Antibody Fv variants against the Arabidopsis BTB/POZ protein At4g08455

The binder covers a mostly helical surface of the BTB/POZ domain-containing protein At4g08455 from Arabidopsis thaliana, where a nonpolar patch is bordered by many acidic side chains. All structures and effects described here are computed by modelling, and none is measured.

Target sequence: MRCISCREEYLPRNAGTCKECYVEAGETEEELKREIDDLKAKVAFLRLSSSLDHGTSSTSRSFTDVVLIASEDNAGSPPIPAHKSVLVSRSPVFKAMLENEMEESLSGTIKISDVSYDALRTFVYYLYTAEACLDEQMACDLLVMSEKYQVKHLKSYCERFLVTKLSPDNSLMTYAFAHQHNAKHVLDAALSQIVENMDKLTKREEYMELVEKDPRLIVEIYEAYLSKQVNTAAGGTSTSKTS

Starting Fv: VH: EVQLVESGAEVKKPGSSVKVSCKASGGDFSEYTISWVRQAPGQGLEWMGMIIPFFGTARYAQKFQGRVTITADESTSTAYMELSSLRSEDTAVYYCARSPIFYEKHGFDYWGQGTTVTVSS VL: QSALTQPASVSGSLGQSVTISCTGTSSDVGGHNYVSWYQQHPGKAPNLMIYDVSKRSGVSNRFSGSKSGNTASLTISGLQAEDEADYYCSSYTDSSKWVFGGGTKLTVL

Here is the predicted structure of the unmutated complex.
């Protein structure tokens, strides 16, 4: 019997993992758990109060000096009060906007188009807390905003979320979206899903729509598919769902 | 927030056309789709077609192919459905409905209030 | 393109559970397709209740969706009077088009 972790031979009483590797994995797990708890405590210490998460506390709303407005809402979305110091510390774009005496710096108002109130509110909450409640649409909205305002950590967070939601059914749309917004981790994951399901996906209307929108995306898909087919044929044992 | 507002009720004669509008607010119009779903009196929901601004394309249910045209004006965030050669069977409430960017997984998360179209001689 | 089959009506007593079925094919329900469920009260627009058949939604925990083979199911537990409505399933098919089920009238006794 060979241990699946260290590849050393052992007696078959232990299901694929030798006793020494099992103990070492347990010790490593406990050390990582302690490290995670320590980091959580540090984050709790560093986390800023958000003007959005203290509806009953006047302290989180004190000393705000700027408002953000989702300017697409006809009914006049509520202004989101914020601190310039938080915005500039989290975003190079807000730093340039607010330190260079642009219209926003002078008026104390930042109007943001093409965003819902909920997406803007969630974005601001992230700047204060490094947390966001995501669904697939919110992740896309925040990814676009994170690219626009250069909030790298939020972009990575949204990318990881979208990768966990990938399936064959949404891979073509996800690929096109990720390509448009330079989301490399999402792009690579979507491409892998497409290559594994080429037979089914090339029959979908979205595939032809991609051909018409940007044929270069299709060239990339076929180059990846051909590369995998060559490697699979040369290797002879890998099982892929590509056709 | 996200809201879909449709145009008002219409009374039409057989053989004419109707064009219903659907104004969307909240979010980026180009990143979601608008479908049109109708419901005849006492009947179920029937998907007619959709517009996909991301691709700049529209798709139609086979039943309505050739009679329905779905368009959008991104500058006003408004989708339109035009149904031609109206018959009495086209008497129904016409809903617009939004799907998120990954519409395959989420269905129709926001709906217009419905537009009643009555076709009578 | 395939139609989704629902029972025309179901009924249950207050506090009981009911299950509404939605049967299709491997190209609209049984594959990787996602089935969504809508509640519609008289004179109102449909309201999305479930959008991930194999997962719980952010809607009331009394509503749950499931899927086995070519049949999706909506289960409503702890029936309340306001649950009396029409219920529709829908899916995005492998032919890149939406379809609806015929609808099920739920009566709360």
């Amino acid at each position: 019997m060979r241990c699946i972790s260290c590849r050393e031979e052992y007696l078959p009483r232990n299901a694929g993992t030798c006793k020494e590797c099992y103990v070492e994995a347990g010790e490593t797990e406990e050390e990582l758990k302690r490290e995670i708890d320590d980091l959580k405590a540090k984050v709790a210490f560093l986390r800023l109060s958000s003007s959005l998460d203290h509806g009953t506390s006047s302290t989180s709303r004190s000393f705000t000096d700027v408002v953000l407005i989702a300017s697409e809402d006809n009914a006049g979305s509520p202004p989101i009060p914020a601190h310039k110091s938080v915005l500039v510390s989290r975003s190079p774009v807000f730093k340039a906007m607010l330190e260079n005496e642009m219209e926003e710096s002078l008026s104390g108002t930042i109007k943001i188009s093409d965003v819902s109130y909920d997406a803007l509110r969630t974005f601001v909450y992230y700047l204060y807390t490094a947390e966001a409640c995501l669904d697939e649409q919110m992740a896309c909205d925040l990814l676009v905003m994170s690219e626009k305002y250069q909030v790298k950590h939020l972009k990575s967070y949204c990318e990881r979320f979208l990768v966990t939601k990938l399936s064959p059914d949404n891979s073509l749309m996800t690929y096109a979206f990720a390509h448009q917004h330079n989301a490399k981790h999402v792009l690579d994951a979507a491409l892998s899903q497409i290559v594994e399901n080429m037979d089914k996906l090339t029959k979908r209307e979205e595939y032809m729509e991609l051909v018409e929108k940007d044929p270069r995306l299709i060239v990339e898909i076929y180059e990846a598919y051909l590369s995998k087919q060559v490697n699979t044929a040369a290797g002879g044992t890998s099982t892929s769902k590509t056709s | 927030e996200v809201q879909l507002v449709e145009s008002g009720a219409e009374v039409k004669k057989p053989g004419s056309s109707v064009k219903v509008s659907c104004k969307a607010s909240g979010g980026d119009f180009s990143e979601y789709t608008i479908s049109w779903v109708r419901q005849a009196p006492g009947q179920g929901l029937e998907w007619m077609g959709m517009i996909i601004p991301f691709f700049g394309t529209a798709r139609y249910a086979q039943k309505f192919q050739g009679r329905v045209t779905i368009t959008a004006d991104e500058s006003t965030s408004t989708a339109y459905m035009e149904l031609s050669s109206l018959r009495s069977e086209d008497t129904a409430v016409y809903y617009c409905a939004r799907s998120p960017i990954f519409y395959e997984k989420h269905g129709f998360d926001y709906w217009g209030q419905g537009t009643t179209v009555t076709v009578s001689s | 393109q395939s139609a989704l089959t629902q029972p025309a009506s179901v009924s249950g007593s207050l506090g009981q559970s009911v299950t509404i079925s939605c049967t299709g094919t491997s190209s609209d329900v049984g594959g990787h397709n996602y089935v969504s469920w809508y509640q519609q009260h008289p004179g109102k627009a449909p309201n999305l209740m479930i959008y991930d058949v194999s997962k719980r939604s952010g809607v009331s925990n009394r509503f749950s969706g499931s899927k086995s083979g070519n049949t999706a199911s909506l289960t409503i537990s702890g029936l309340q009077a306001e649950d009396e409505a029409d219920y529709y399933c829908s899916s995005y098919t492998d032919s890149s088009k939406w379809v609806f089920g015929g609808g099920t009238k739920l009566t709360v006794l």

Numbering is sequential along each chain and follows no antibody scheme. At the start, heavy-chain Phe54 and Phe55 in CDR-H2 lie against target Met173 and its neighbours. CDR-H3 reaches target Glu136, Cys140 and Phe177, while light-chain CDR-L3 meets target Glu205 and Glu206.

Heavy-chain p.Phe55Arg: predicted binding deteriorates sharply versus the starting design. Phe55 rests against target Met173, Glu209, Leu210 and Lys213, whereas the arginine design has no reliable pose. A charged group probably cannot stand in for the ring on this surface, even with a glutamate nearby. The start remains the running best.

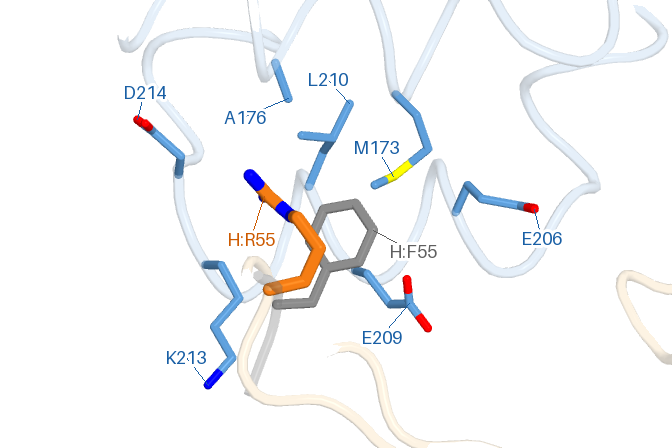
Heavy-chain p.Phe55Arg, with the old side chain gray, the new one orange, and target residues including Met173, Glu209 and Leu210 blue. Only one of the repeated predictions is pictured each time, with dashes for its possible hydrogen bonds; the text counts only contacts that most of the models share.

Heavy-chain p.Phe54Ser appears strongly detrimental to predicted binding. Phe54 touches target Met173, Ala176, Gln180 and Lys213, and its backbone hydrogen-bonds to that lysine. With serine the binder cannot be placed confidently, plausibly because a small polar side chain gives up too much nonpolar contact. The replacement is dropped.

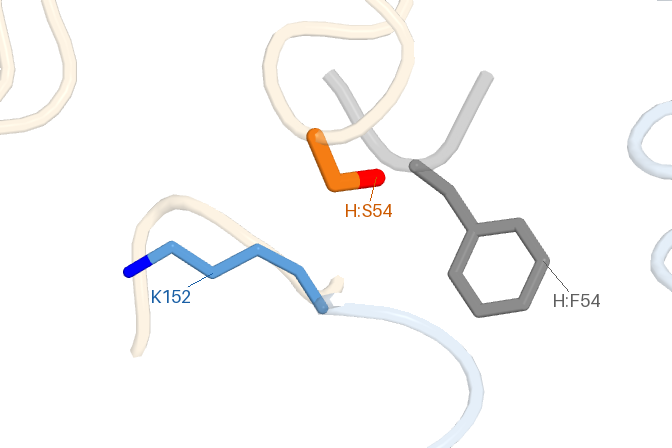
Heavy-chain p.Phe54Ser with target Lys152, the old binder overlaid on the new pose.

If heavy-chain p.Phe54Ile were made, binding would be expected to improve greatly. Isoleucine keeps the contacts with target Ala176 and Gln180 and the backbone bond to Lys213, and now touches Phe177 in place of Met173. The pose shifts, bringing heavy-chain Asp28 to target Asp114 and Val144, and heavy-chain Ser30 onto target Phe177. A compact, branched hydrophobe may let the binder settle more closely against the helix. This design becomes the running best.

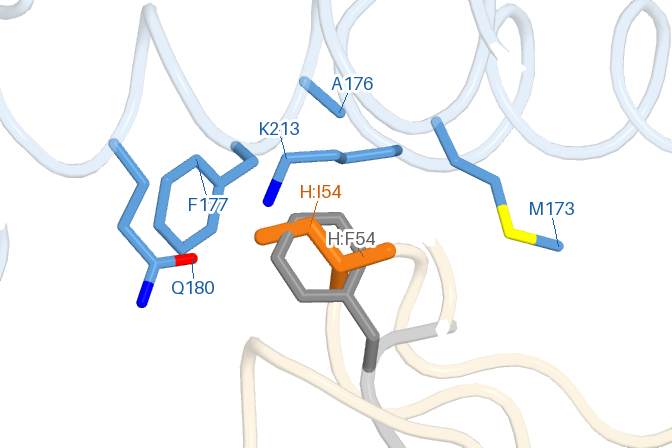
Heavy-chain p.Phe54Ile among target Met173, Ala176, Phe177, Gln180 and Lys213.

The design with heavy-chain p.Pro100Tyr is predicted to underperform the running best by a wide margin. Pro100, in CDR-H3, has no steady contact with the target, so lost contacts do not explain why the tyrosine design lacks a dependable pose. Proline restricts the backbone and may hold the loop in shape. It is retained.

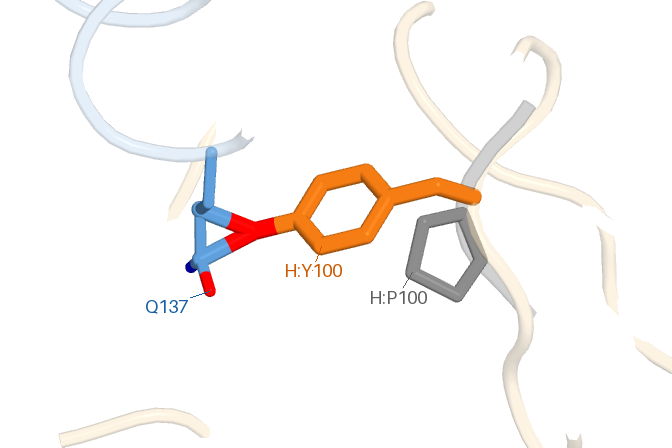
Heavy-chain p.Pro100Tyr near target Gln137.

For the heavy-chain p.Lys105Ser variant, the computed strength of binding shrinks greatly. In the running best, this CDR-H3 lysine sits near target Arg204, a like charge. Removing it might seem helpful, yet the serine design has no trustworthy pose, which that contact does not explain. The positive charge may suit the broadly acidic surroundings. Lys105 stays.

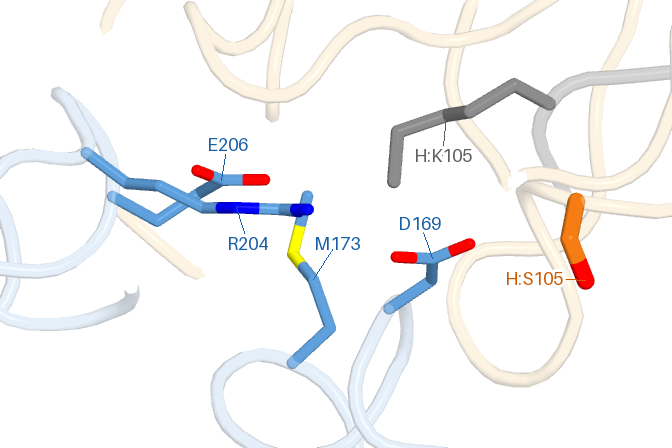
Heavy-chain p.Lys105Ser with target Asp169, Met173, Arg204 and Glu206.

Heavy-chain p.Ser30Glu: modelled binding deteriorates severely versus the running best. Ser30, in CDR-H1, lies against target Phe177 and hydrogen-bonds to target His181. With glutamate the placement becomes uncertain, perhaps because a longer, charged side chain fits poorly beside the aromatic ring. Serine is kept.

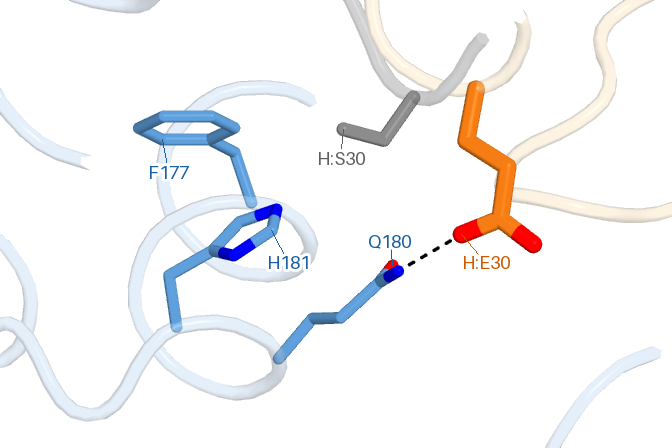
Heavy-chain p.Ser30Glu beside target Phe177, Gln180 and His181.

Heavy-chain p.Pro100Ser appears highly detrimental to computed binding. There is again no steady target contact to lose, and no reliable pose results. Since a small side chain fares as poorly as a bulky one, proline's backbone constraint seems a likelier explanation than size. The running best is unchanged.

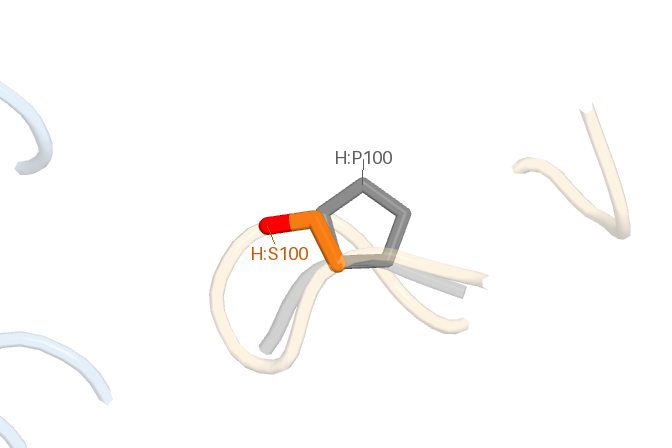
Heavy-chain p.Pro100Ser, the old binder overlaid on the new pose, with no target residue close enough to draw.

With heavy-chain p.Glu104Trp, binding would be expected to improve. This CDR-H3 glutamate only grazes target Ser167. Tryptophan lies against target Met173 and Glu206 and hydrogen-bonds to the backbone of Asp169. Its indole offers both a broad face and a hydrogen-bond donor, which probably suit this acidic edge of the patch better than a carboxylate.

Elsewhere, heavy-chain Thr33 gains contact with target Met173 and heavy-chain Arg98 bonds to target Gln137, while the losses include the bond from light-chain Tyr92 to target Glu206. Trp104 joins Ile54 in the running best.

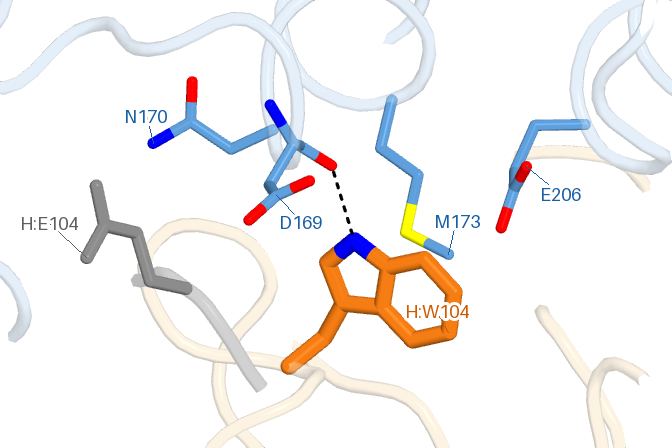
Heavy-chain p.Glu104Trp with target Asp169, Asn170, Met173 and Glu206, the old binder overlaid on the new pose.

The set heavy-chain p.Phe55Lys + heavy-chain p.Lys105His + light-chain p.Tyr34Met falls far below the running best in predicted binding. Beforehand, Phe55 covers target Met173, Ala176 and Leu210, Lys105 forms a salt bridge with target Asp169, and Tyr34 in CDR-L1 just brushes that aspartate. The new design cannot be placed with confidence. Earlier losses at heavy-chain positions 55 and 105 make both suspect, but the effects cannot be separated. None of the replacements is kept.

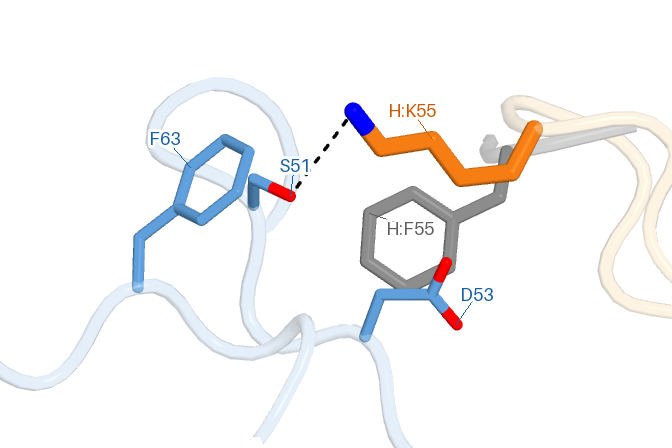
Heavy-chain p.Phe55Lys with target Ser51, Asp53 and Phe63, the old binder overlaid on the new pose.

For the heavy-chain p.Asp28Met + p.Met50His + p.Phe55Val variant, predicted binding strength shrinks steeply. In the running best, Asp28 in CDR-H1 touches target Val144, Met50 in CDR-H2 has no steady partner, and Phe55 spreads across the nonpolar patch. The variant has no dependable pose. Valine may be too small to replace the ring, although either other replacement could contribute. All three are dropped.

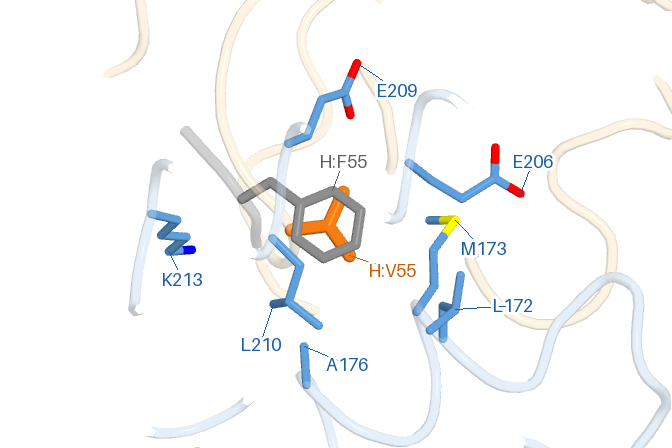
Heavy-chain p.Phe55Val among target residues including Leu172, Met173, Ala176 and Leu210.

Heavy-chain p.Ile54Lys: computed binding deteriorates greatly versus the running best. Isoleucine nestles against target Ala176, Phe177 and Gln180, while lysine leaves the pose unresolved. Taken with the serine result, this suggests that the position needs nonpolar bulk, and target Lys213 may also repel the added charge. Ile54 stays.

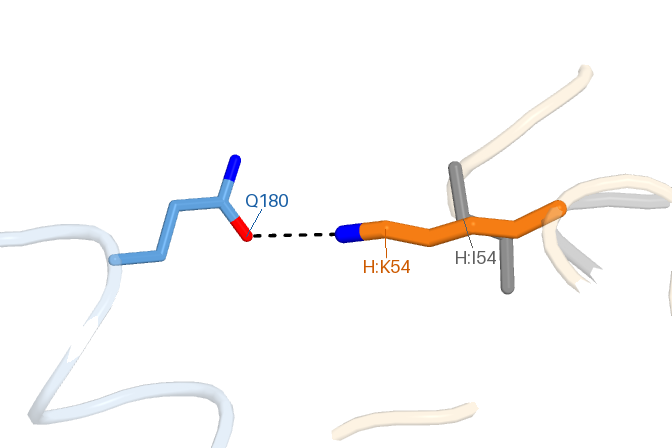
Heavy-chain p.Ile54Lys with target Gln180, the old binder overlaid on the new pose.

Heavy-chain p.Asp28Thr + p.Glu31Ser + p.Met50Arg appears beneficial to modelled binding. Position 28 trades its contact with target Val144 for backbone and side-chain hydrogen bonds to target Asp141. Also in CDR-H1, Glu31 sits close to the like charge of that aspartate. Ser31 removes this pairing, stays against target Cys140 and Phe177, and bonds to target Gln137.

Arg50 forms a salt bridge with target Glu209 where methionine has no steady contact. Meanwhile, heavy-chain Arg59 loses its bridges to target Glu206 and Glu209, and heavy-chain Arg98 its bond to target Gln137. Better charge matching is a reasonable reading, though no single replacement can be credited. All three enter the running best.

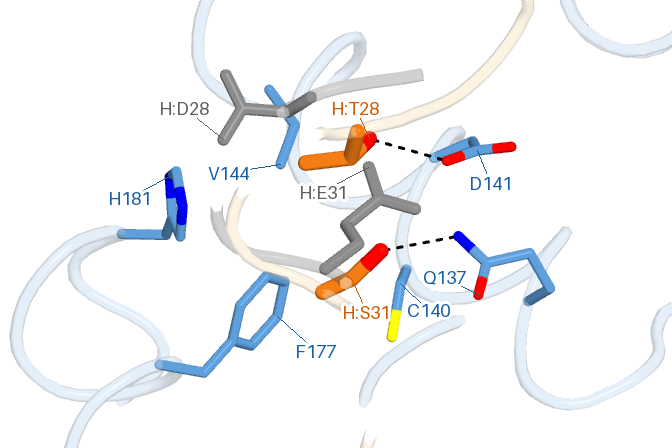
Heavy-chain p.Asp28Thr + p.Glu31Ser with target residues including Gln137, Cys140, Asp141 and Phe177.

If heavy-chain p.Phe102Tyr were made, predicted binding would be essentially untouched. Either ring at this CDR-H3 position fits among target Glu136, Cys140, Leu162, Lys165, Leu166 and Thr174. Tyrosine adds contact with target Asn170 and a hydrogen bond to the backbone of Leu162. The cost of stripping water from its hydroxyl may offset that bond, and contacts elsewhere are both gained and lost. Phe102 is retained.

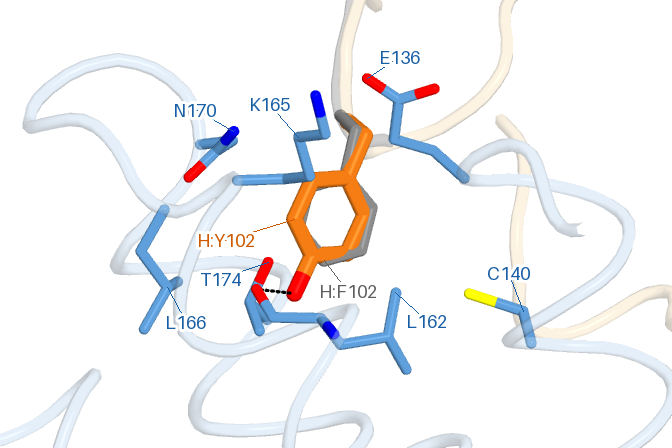
Heavy-chain p.Phe102Tyr among target residues including Cys140, Leu162, Leu166 and Asn170.

The design with light-chain p.Ser96Tyr roughly matches the running best in computed binding. This CDR-L3 serine touches target Glu205. Tyrosine also reaches target Arg204 and bonds to the backbone of Lys203. However, heavy-chain Phe55 loses contact with target Leu172 and heavy-chain Tyr103 with target Glu136, so the changes may cancel. Ser96 stays.

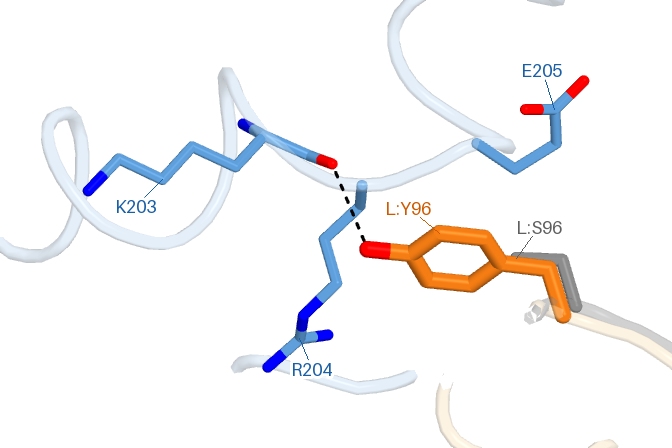
Light-chain p.Ser96Tyr beside target Lys203, Arg204 and Glu205.

The best design overall carries heavy-chain p.Asp28Thr + p.Glu31Ser + p.Met50Arg + p.Phe54Ile + p.Glu104Trp. Its interface is modelled confidently, and it is predicted to bind far better than the start.

Final Fv: VH: EVQLVESGAEVKKPGSSVKVSCKASGGTFSSYTISWVRQAPGQGLEWMGRIIPIFGTARYAQKFQGRVTITADESTSTAYMELSSLRSEDTAVYYCARSPIFYWKHGFDYWGQGTTVTVSS VL: QSALTQPASVSGSLGQSVTISCTGTSSDVGGHNYVSWYQQHPGKAPNLMIYDVSKRSGVSNRFSGSKSGNTASLTISGLQAEDEADYYCSSYTDSSKWVFGGGTKLTVL

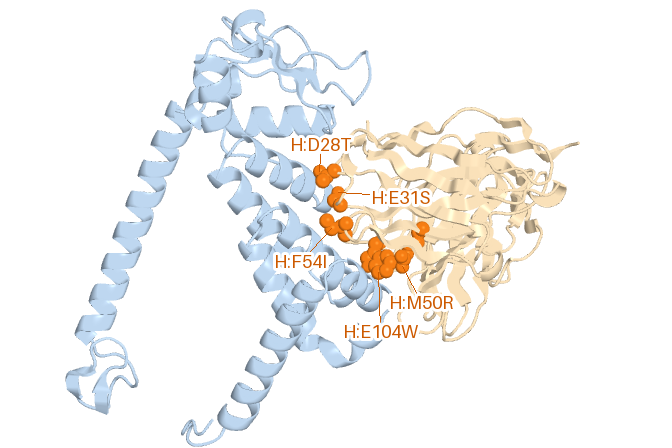
The whole final complex, with the target pale blue, the binder pale orange, and side chains that differ from the start as orange spheres.

The predictions favor a binder whose heavy chain covers target Met173, Ala176, Phe177 and Leu210 with nonpolar side chains: branched isoleucine at 54, phenylalanine at 55 and tryptophan at 104. Heavy-chain position 102 accepts phenylalanine or tyrosine in the neighbouring pocket. Around this core, they favor keeping heavy-chain Ser30, Pro100 and Lys105. As a group, small neutral polar residues at heavy-chain 28 and 31 and arginine at 50 suit the acidic border around target Asp141 and Glu209.

In the heavy chain, the predictions argue against positive charge at 54 or 55, serine at 54 or 105, glutamate at 30, and replacing Pro100 merely because it makes no steady contact. Extra hydrogen bonds from tyrosine at heavy-chain 102 or light-chain 96 bring no clear predicted gain.